Mutating an antibody Fv against a Brevundimonas DUF4440 protein

The target is a DUF4440 domain-containing protein from Brevundimonas.

Target sequence: MSLAALTAVALLAAPPELQAAPFPTPPQALPAPATAGQCRPDPASAETPEALARRFHDIAFQQDIEAMAALLAPGAVLLNAHDDFRMSDTDFLSLLGVGRAGRTEIVQTLTSGAAAVLRERTATGGEILLVVQTDGGCVTGVTSFYD

Starting Fv, numbered sequentially along each chain: VH: EVQLQESGPSLVKPSQTLSLTCSVTGDSVTRGSASWIRKFPGNKLEYMGYIKSSGRVYYHPSLKSRISITRDTSKNQHYLQLSSVTTEDTATYYCANVQLDYWGEGTLVTVSA VL: DIVLTQSPATLSVTPGDSVSLSCRASQSVDVFLHWYQQKSHESPRLLIKYFYLRESGIPSRFSGSGSGTDFTLSINSVETEDFGMYFCQQFYQHPTTFGGGTKLEIK

This is the structural model for those sequences.
């Protein structure tokens, strides 16, 4: 399961018509592999873990590679805990522009220390929990759970 | 660096249970997860199943009645048992991580009278 | 089960030739396709992950392309060390399945 589809995880087994637009026909220019995350933690940052988590969610849906690289700390770990799949920040950024993203709705948020939890609902009624770890205005890790 | 090594008998008689051990070193195996794959004569690969870090298992439907995948996290070992073997279970058996980016060397198991 | 059909079954080439290996899925597997190399007497080695990303340490002469159901592994200027079996693998849905393989051999 790809973390590029984290917000649309339940849709990976869904019919293609419930996903984003289909892949372009060949020949297709693939996105260049992105560099690692570029966010430098700043202890003076005022951005809350919840705000960072909501930005992660929005940027992932927009598939905005540059904005996502600016949000992730270098070496951030992205983990699908259901399937024990982990991605590096570099792999996640590379896949963000290629996969399909399904829309999810954030239905609940929780914060604890430097982490935020988003409870999300997919278009088909499935639920996903995202645990977003932060440091100094940067996302340092994301762990997904789904039913 | 993760290293995986399969061990067990190279010859098993029909109707017996095939038992293999996967020993894992090098990387943190504290997650306690592994996959088992086999390669038949003729180069056909079959994914057999996995055990997740949570302890949950998945078995290929064709094997579900005969397969058991277990582990001992204190020894960093994973175990495959396949019961009621026939000559059609002759294959090279591999263990690997769940993502299949690290594979053991494989061990040939022949099922013969 | 998702069936992966690899073609050709055997590809005979001279070192220096450029080749393309095909993997076709019976239904879309999105981006969830890996390519493996297995040389004689060795275990499989991951070459290309998520249909186009080279694994660390894999020479740049290997590249992957495709979409959804049709995937290609390309080798520019085959070297003598490249001969062996090549497999595609989908992990879009259970059970994970492999293609039947393409044997790359010296002409």
């Amino acid at each position: 399961m790809s973390l590029a589809a984290l917000t649309a995880v339940a849709l990976l087994a869904a019919p293609p018509e419930l996903q984003a637009a289909p892949f372009p026909t060949p020949p297709q220019a693939l996105p260049a592999p992105a560099t690692a995350g570029q966010c430098r933690p700043d202890p003076a940052s005022a951005e809350t873990p919840e705000a960072l988590a909501r930005r992660f969610h929005d940027i992932a849906f927009q598939q905005d590679i540059e904005a996502m690289a600016a949000l992730l700390a270098p070496g951030a770990v992205l983990l699908n805990a259901h399937d024990d799949f982990r991605m590096s920040d570099t792999d996640f950024l590379s896949l963000l522009g290629v996969g399909r993203a399904g829309r999810t709705e954030i239905v609940q948020t929780l914060t604890s220390g430097a982490a935020a939890v988003l409870r999300e609902r997919t278009a088909t009624g499935g639920e996903i929990l995202l645990v977003v770890q932060t440091d100094g205005g940067c996302v340092t890790g994301v762990t997904s759970f789904y039913d | 660096e993760v290293q995986l090594q399969e061990s067990g008998p190279s010859l098993v008689k029909p109707s017996q249970t095939l038992s293999l051990t996967c020993s894992v070193t090098g990387d943190s195996v504290t997650r306690g997860s592994a996959s088992w794959i086999r390669k038949f004569p003729g180069n056909k690969l079959e994914y057999m199943g996995y055990i997740k870090s949570s302890g949950r298992v998945y078995y290929h439907p064709s094997l579900k009645s005969r397969i058991s995948i277990t582990r001992d996290t204190s020894k960093n070992q994973h175990y495959l048992q396949l019961s009621s073997v026939t000559t059609e279970d002759t294959a090279t058996y591999y263990c690997a991580n769940v993502q299949l980016d690290y594979w053991g060397e494989g061990t040939l198991v022949t099922v013969s009278a | 089960d998702i069936v992966l059909t690899q073609s050709p079954a055997t590809l005979s080439v001279t070192p220096g030739d450029s080749v393309s290996l095909s993997c076709r899925a019976s239904q879309s597997v999105d981006v969830f396709l890996h390519w493996y190399q297995q040389k004689s007497h060795e275990s499989p080695r991951l070459l290309i992950k998520y249909f186009y990303l080279r694994e660390s340490g894999i020479p740049s002469r290997f590249s992957g392309s495709g979409s959804g159901t049709d995937f290609t592994l390309s080798i520019n200027s085959v070297e003598t060390e490249d001969f062996g079996m090549y497999f595609c693998q989908q992990f879009y849905q259970h059970p994970t399945t492999f293609g039947g393989g393409t044997k790359l051999e010296i002409k």

All structures and binding effects described here are inferred by computation rather than observed.

The first trial is heavy Q99N, in CDR-H3, and with it the binder is predicted to bind more tightly. Like the glutamine, the asparagine lies against target F85 and hydrogen-bonds to the backbone of target R86, but the pose shifts. Heavy V29 gains a backbone hydrogen bond to target R86, light F32 and Y92 reach the target's N-terminus, and heavy K52 loses its salt bridge to target D83. The shorter amide may let the Fv sit better against this strand. This variant becomes the reference, the design that further mutations are made on and compared with.

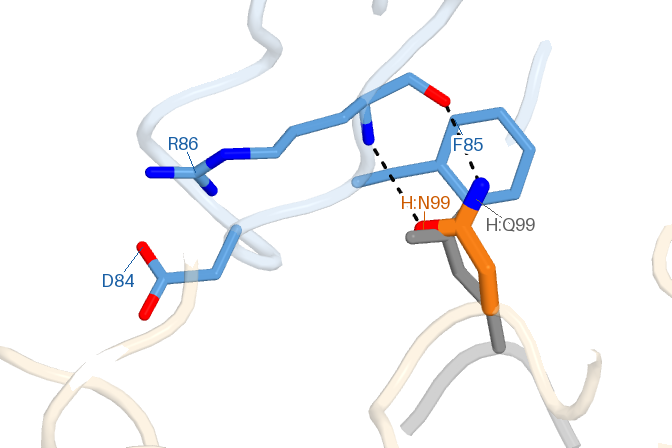
Heavy Q99N beside target D84, F85 and R86, with the old side chain gray, the new one orange and target residues blue. Throughout, dashed lines are the polar contacts of just the one model drawn; the text follows the consensus of the predictions, so the two can differ.

The light L53I variant, in CDR-L2, is expected to bind about as well as the reference. Leucine touches target P33, D91 and S94, whereas isoleucine touches S94 and L95, and light F51 loses target L30. An aliphatic side chain of the same size seems to serve equally well against this helix. Leucine stays.

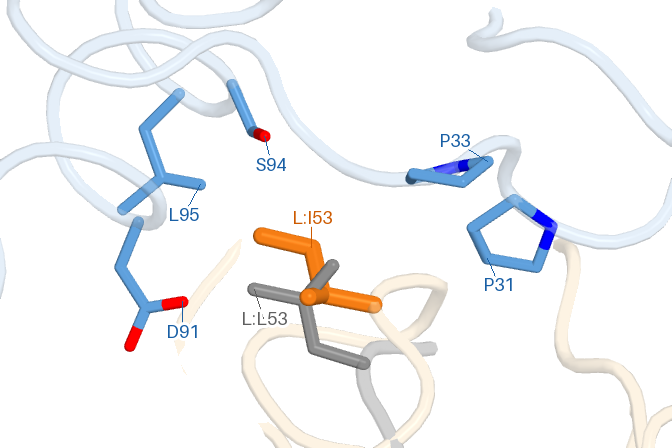
Light L53I with target P31, P33, D91, S94 and L95.

With light T96W, in CDR-L3, predicted engagement of the target intensifies. Threonine makes no lasting contact, but the indole reaches target D83. Around it, light H94 hydrogen-bonds to that aspartate, heavy Y50 bonds to the backbone of target H82, and heavy K52 meets target D84. A few light-chain contacts with the target's N-terminus and F85 go. The large ring probably fills a gap beside the loop and helps its polar partners settle. T96W joins the reference.

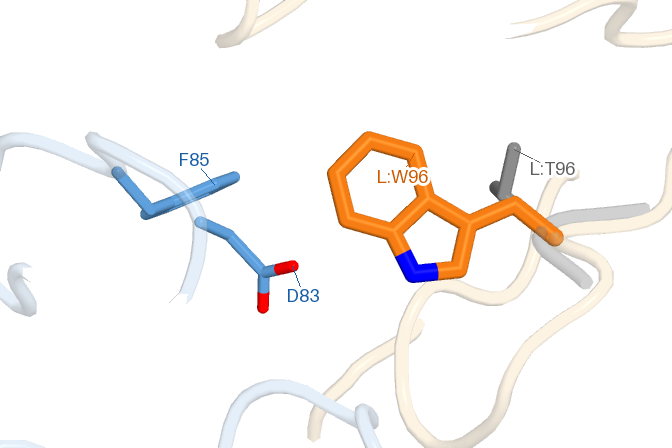
Light T96W with target D83 and F85.

With heavy S53K, in CDR-H2, the binder is expected to bind just as tightly. Serine hydrogen-bonds to target D84 through both backbone and side chain, and lysine keeps only the backbone bond. Despite the opposite charges no salt bridge forms, and the hydroxyl looks dispensable. The reference keeps serine.

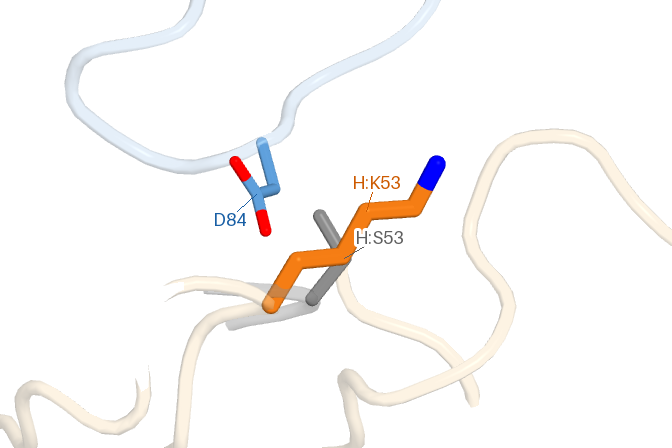
Heavy S53K with target D84.

The light F51P/Y92T variant is predicted to bind less avidly than the reference. Light F51, in CDR-L2, rests on target V98, while light Y92, in CDR-L3, lies against target A4 and pairs backbones with A5. Neither replacement holds a contact, the pose shifts, and heavy Y50 loses its bond to target H82. Proline both removes an aromatic ring and constrains the backbone, but this trial cannot separate the two mutations. Both are dropped.

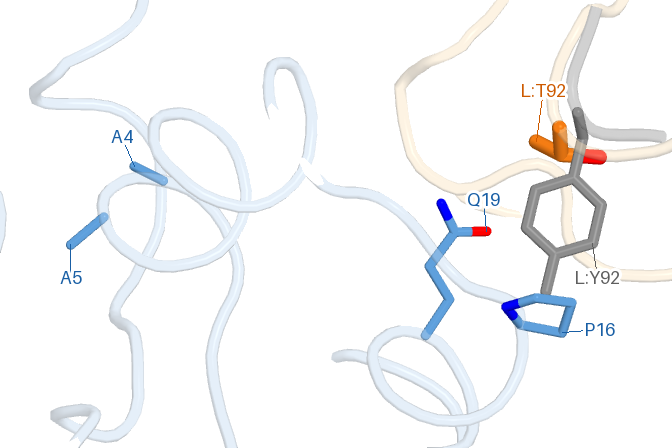
Light Y92T, from the F51P/Y92T pair, with target A4, A5, P16 and Q19.

With light F32K/Y52K, modelled engagement wanes sharply. In CDR-L1, light F32 gives up target T7 for a lysine that only grazes target N80 and Y146. In CDR-L2, the other lysine preserves the bond from light Y52 to the backbone of target S94 but loses the ring's contacts with target L30, P31 and V98. The pose shifts, and heavy Y50 lets go of target H82 and D83. Charged side chains are plausibly poor substitutes for rings on such nonpolar surface, though either mutation could dominate. Neither is kept.

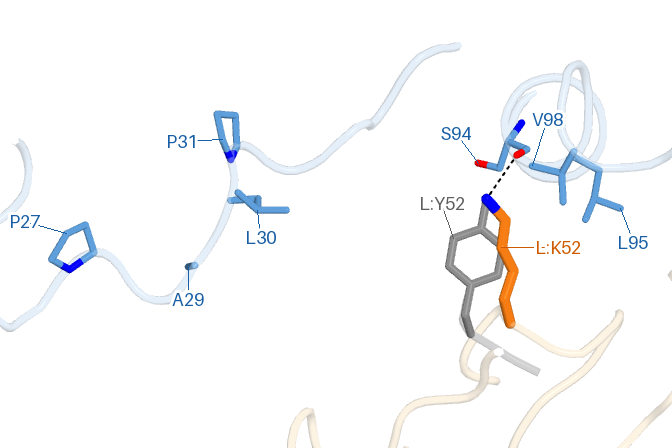
Light Y52K, from the F32K/Y52K pair, with target P27, A29, L30, P31, S94, L95 and V98.

With light R54L, the binder is predicted to hold the target just as tightly. Neither side chain at this CDR-L2 position makes a persistent contact, which probably explains why losing the charge matters so little. Arginine remains.

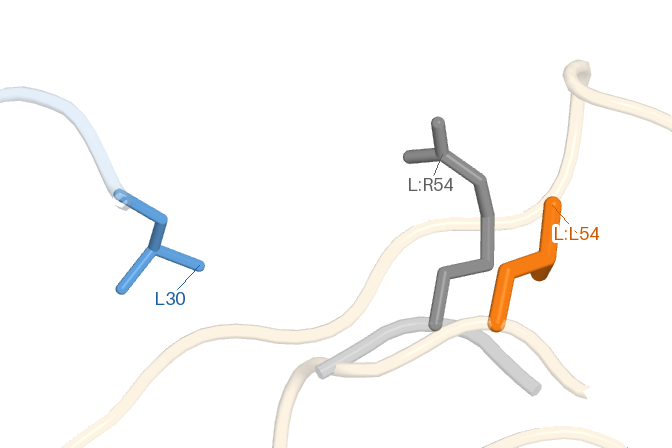
Light R54L with target L30.

The heavy V29G variant, in CDR-H1, is expected to match the reference in avidity. Valine hydrogen-bonds through its backbone to target R86, whereas glycine only brushes that residue. The bond seems to contribute little, and the reference is unchanged.

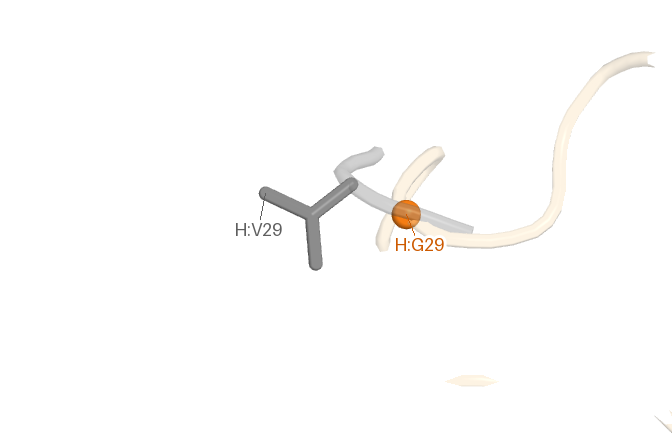
Heavy V29G, with no target residue close enough to be drawn.

Predicted engagement by the light S28V variant persists unchanged. This CDR-L1 serine touches target F23, and valine, although more hydrophobic, makes no steady contact. Elsewhere light Y50 gains target F85 while light F51 loses target V98, an exchange that may roughly balance. Serine stays.

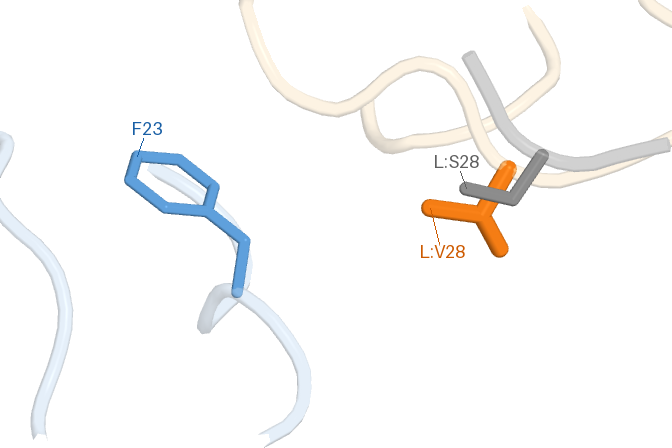
Light S28V with target F23.

With light L53Y, the binder is expected to bind far less tightly. Leucine lies against target D91, S94 and L95. Tyrosine reaches S94, L95 and V98 and even hydrogen-bonds to the S94 backbone, but the pose shifts, and across the interface heavy Y50 and K52 lose their bonds to the backbone of target H82 and A81. The ring is probably too bulky here, buying local contacts at the expense of the heavy chain's grip. It is discarded.

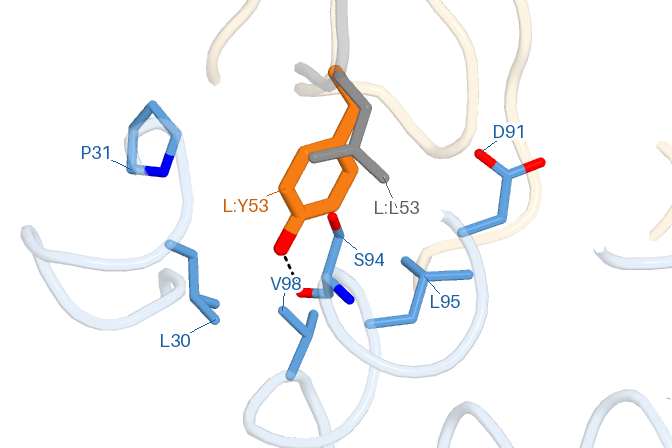
Light L53Y with target L30, P31, D91, S94, L95 and V98.

The light Y92K variant is predicted to bind about as avidly as the reference. Lysine gives up the tyrosine's contacts with target A4 and A5 and makes no stable ones of its own. Those N-terminal contacts therefore look expendable, which points to light F51P as the likelier cause of the earlier pair's decline, although threonine itself is untested alone. Tyrosine is retained.

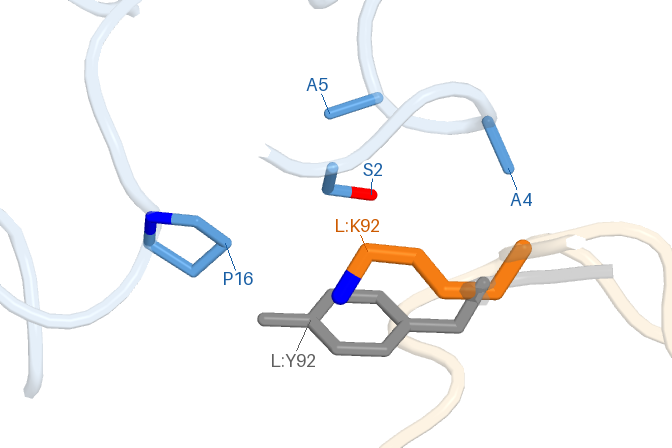
Light Y92K with target S2, A4, A5 and P16.

With heavy V98I/light F32W, computed engagement intensifies. In CDR-H3, valine only skims target D83 and D84, while the longer isoleucine sits against D83. In CDR-L1, tryptophan trades the phenylalanine's contact with target T7 for a hydrophobic cluster of target L11, F85 and M87. Heavy T30 also meets target R86, and light Y50 regains target F85. Both larger side chains plausibly improve the fit, and the credit cannot be divided. Both enter the reference.

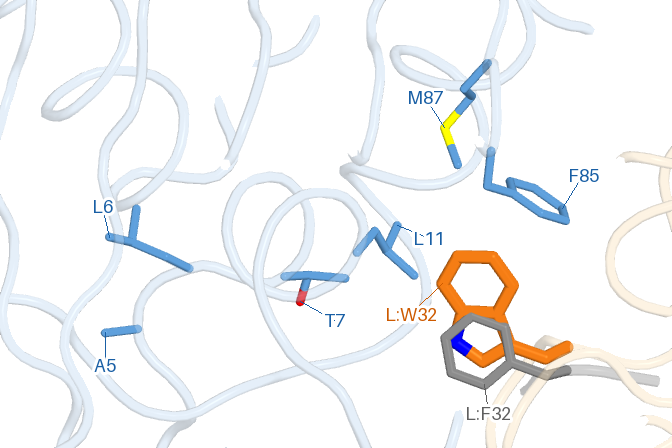
Light F32W, from the pair with heavy V98I, with target A5, L6, T7, L11, F85 and M87.

With heavy I98Q, the binder is predicted to bind less tightly. Glutamine replaces the isoleucine's contact with target D83 by a hydrogen bond to its backbone and a contact with target D84. The new bond may not repay the cost of stripping water from a flexible amide, so nonpolar bulk seems preferable even beside these acids. Isoleucine stays.

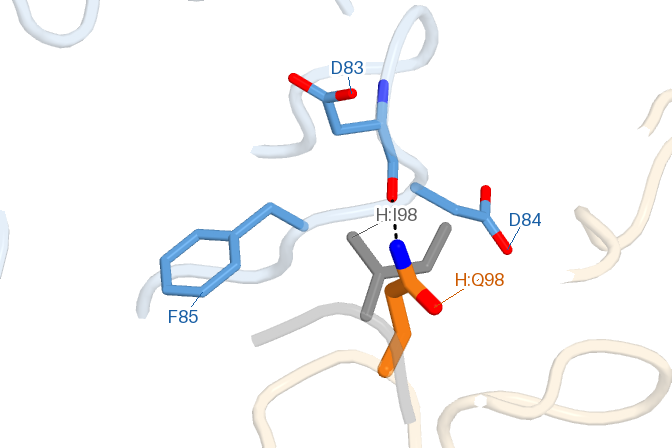
Heavy I98Q with target D83, D84 and F85.

The light L53S variant is expected to bind less avidly than the reference. Serine only grazes target S94, where leucine spans D91, S94 and L95. Light Y52 gains contact with target S94, but heavy Y50 again loses its bond to target H82. Taken with the isoleucine and tyrosine results, this suggests that the site needs a medium-sized aliphatic side chain. Leucine is kept.

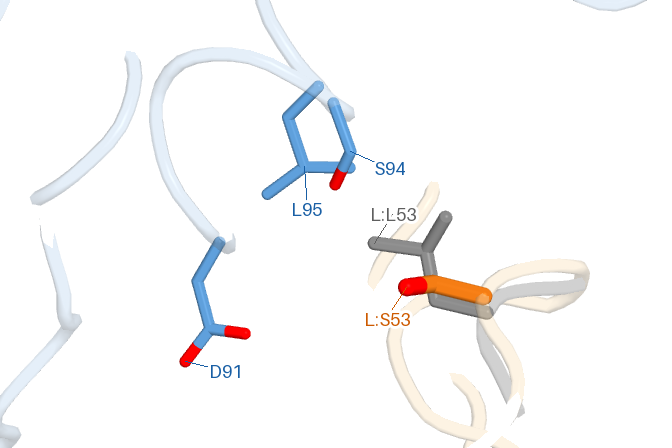
Light L53S with target D91, S94 and L95.

With heavy S53K/light R54L, modelled engagement holds steady, as it does for each alone. The lysine again keeps only the backbone bond to target D84, and the leucine, like the arginine, has no lasting contact. Heavy T30 and K52 no longer lie against target R86 and H82, respectively, at no evident cost. Neither mutation is carried forward.

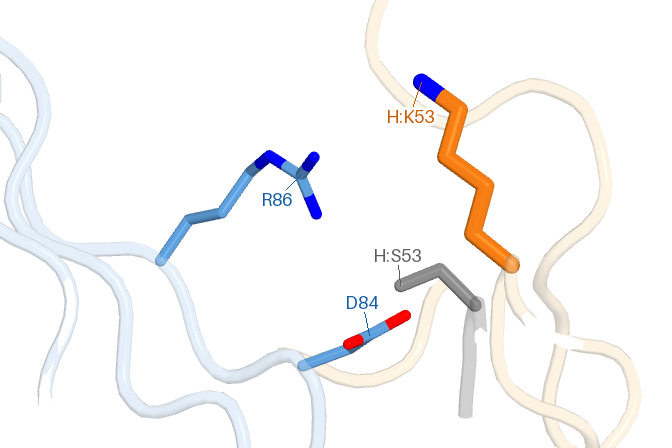
Heavy S53K, from the pair with light R54L, with target D84 and R86.

With light Y92F, the binder is expected to bind just as tightly. In the current reference the tyrosine rests against target P16, and phenylalanine does the same, so the hydroxyl seems to add nothing. Light L53 gains target P33 while light Y52 loses target P31. The reference stands.

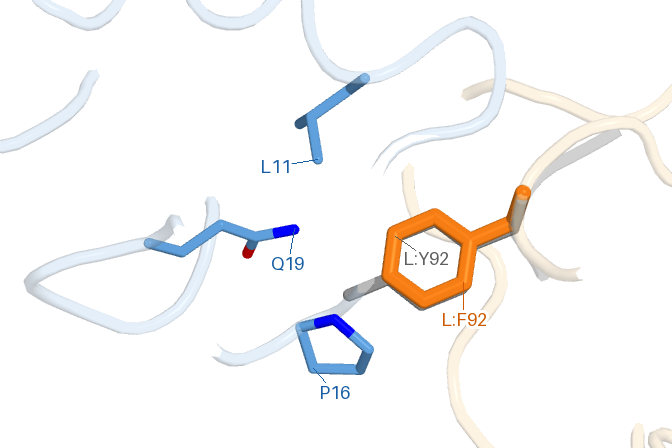
Light Y92F with target L11, P16 and Q19.

The heavy K52L/light Y92N variant is predicted to bind far less avidly than the reference. In CDR-H2, the lysine hydrogen-bonds to the backbone of target A81 and H82 and lies along H82, D83 and D84. Leucine cannot make those side-chain bonds, and the Fv takes a different pose, with the leucine on target F85 and the asparagine bonded to target S88 and D91, away from P16. Since light position 92 tolerates lysine and phenylalanine, losing heavy K52 is the likelier cause, though the pair does not prove it. Both are dropped.

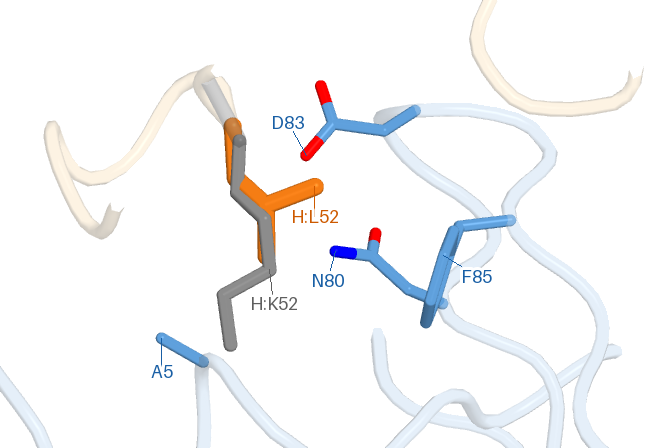
Heavy K52L, from the pair with light Y92N, with target A5, N80, D83 and F85 and the old binder laid onto the new pose.

The best design overall carries heavy V98I/Q99N and light F32W/T96W. It is predicted to bind far better than the starting Fv, with a confidently modelled interface.

Final Fv: VH: EVQLQESGPSLVKPSQTLSLTCSVTGDSVTRGSASWIRKFPGNKLEYMGYIKSSGRVYYHPSLKSRISITRDTSKNQHYLQLSSVTTEDTATYYCANINLDYWGEGTLVTVSA VL: DIVLTQSPATLSVTPGDSVSLSCRASQSVDVWLHWYQQKSHESPRLLIKYFYLRESGIPSRFSGSGSGTDFTLSINSVETEDFGMYFCQQFYQHPWTFGGGTKLEIK

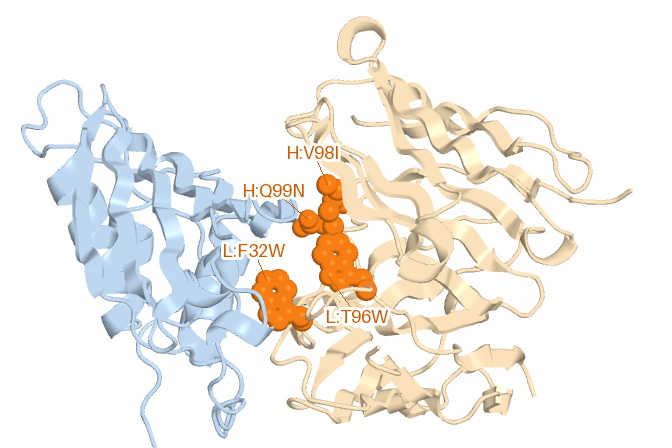
The whole final complex, with the target pale blue, the binder pale orange and side chains that differ from the start as orange spheres.

The predictions favor a binder that grips the target's loop and strand from A81 to M87. Its exposed backbone and acidic side chains take hydrogen bonds from heavy Y50, K52 and S53 and light H94, with a short amide at heavy 99 meeting the backbone of target R86. Beside target D83, they favor nonpolar bulk: tryptophan at light 96, and isoleucine over glutamine at heavy 98.

On the adjoining hydrophobic surface, the predictions favor aromatic rings, with light W32 against target L11, F85 and M87, and light F51 and Y52 against target L30 and V98, though the evidence comes from paired mutations. The target helix around S94 and L95 suits leucine or isoleucine at light 53. Heavy 29 and 53 and light 28, 54 and 92 tolerate the single changes tried, without predicted gain. The things to avoid are a much larger or smaller residue at light 53, probably lysine or proline in place of those rings or loss of heavy K52, and extra local contacts that pull the heavy chain off the target's A81 to D83 loop.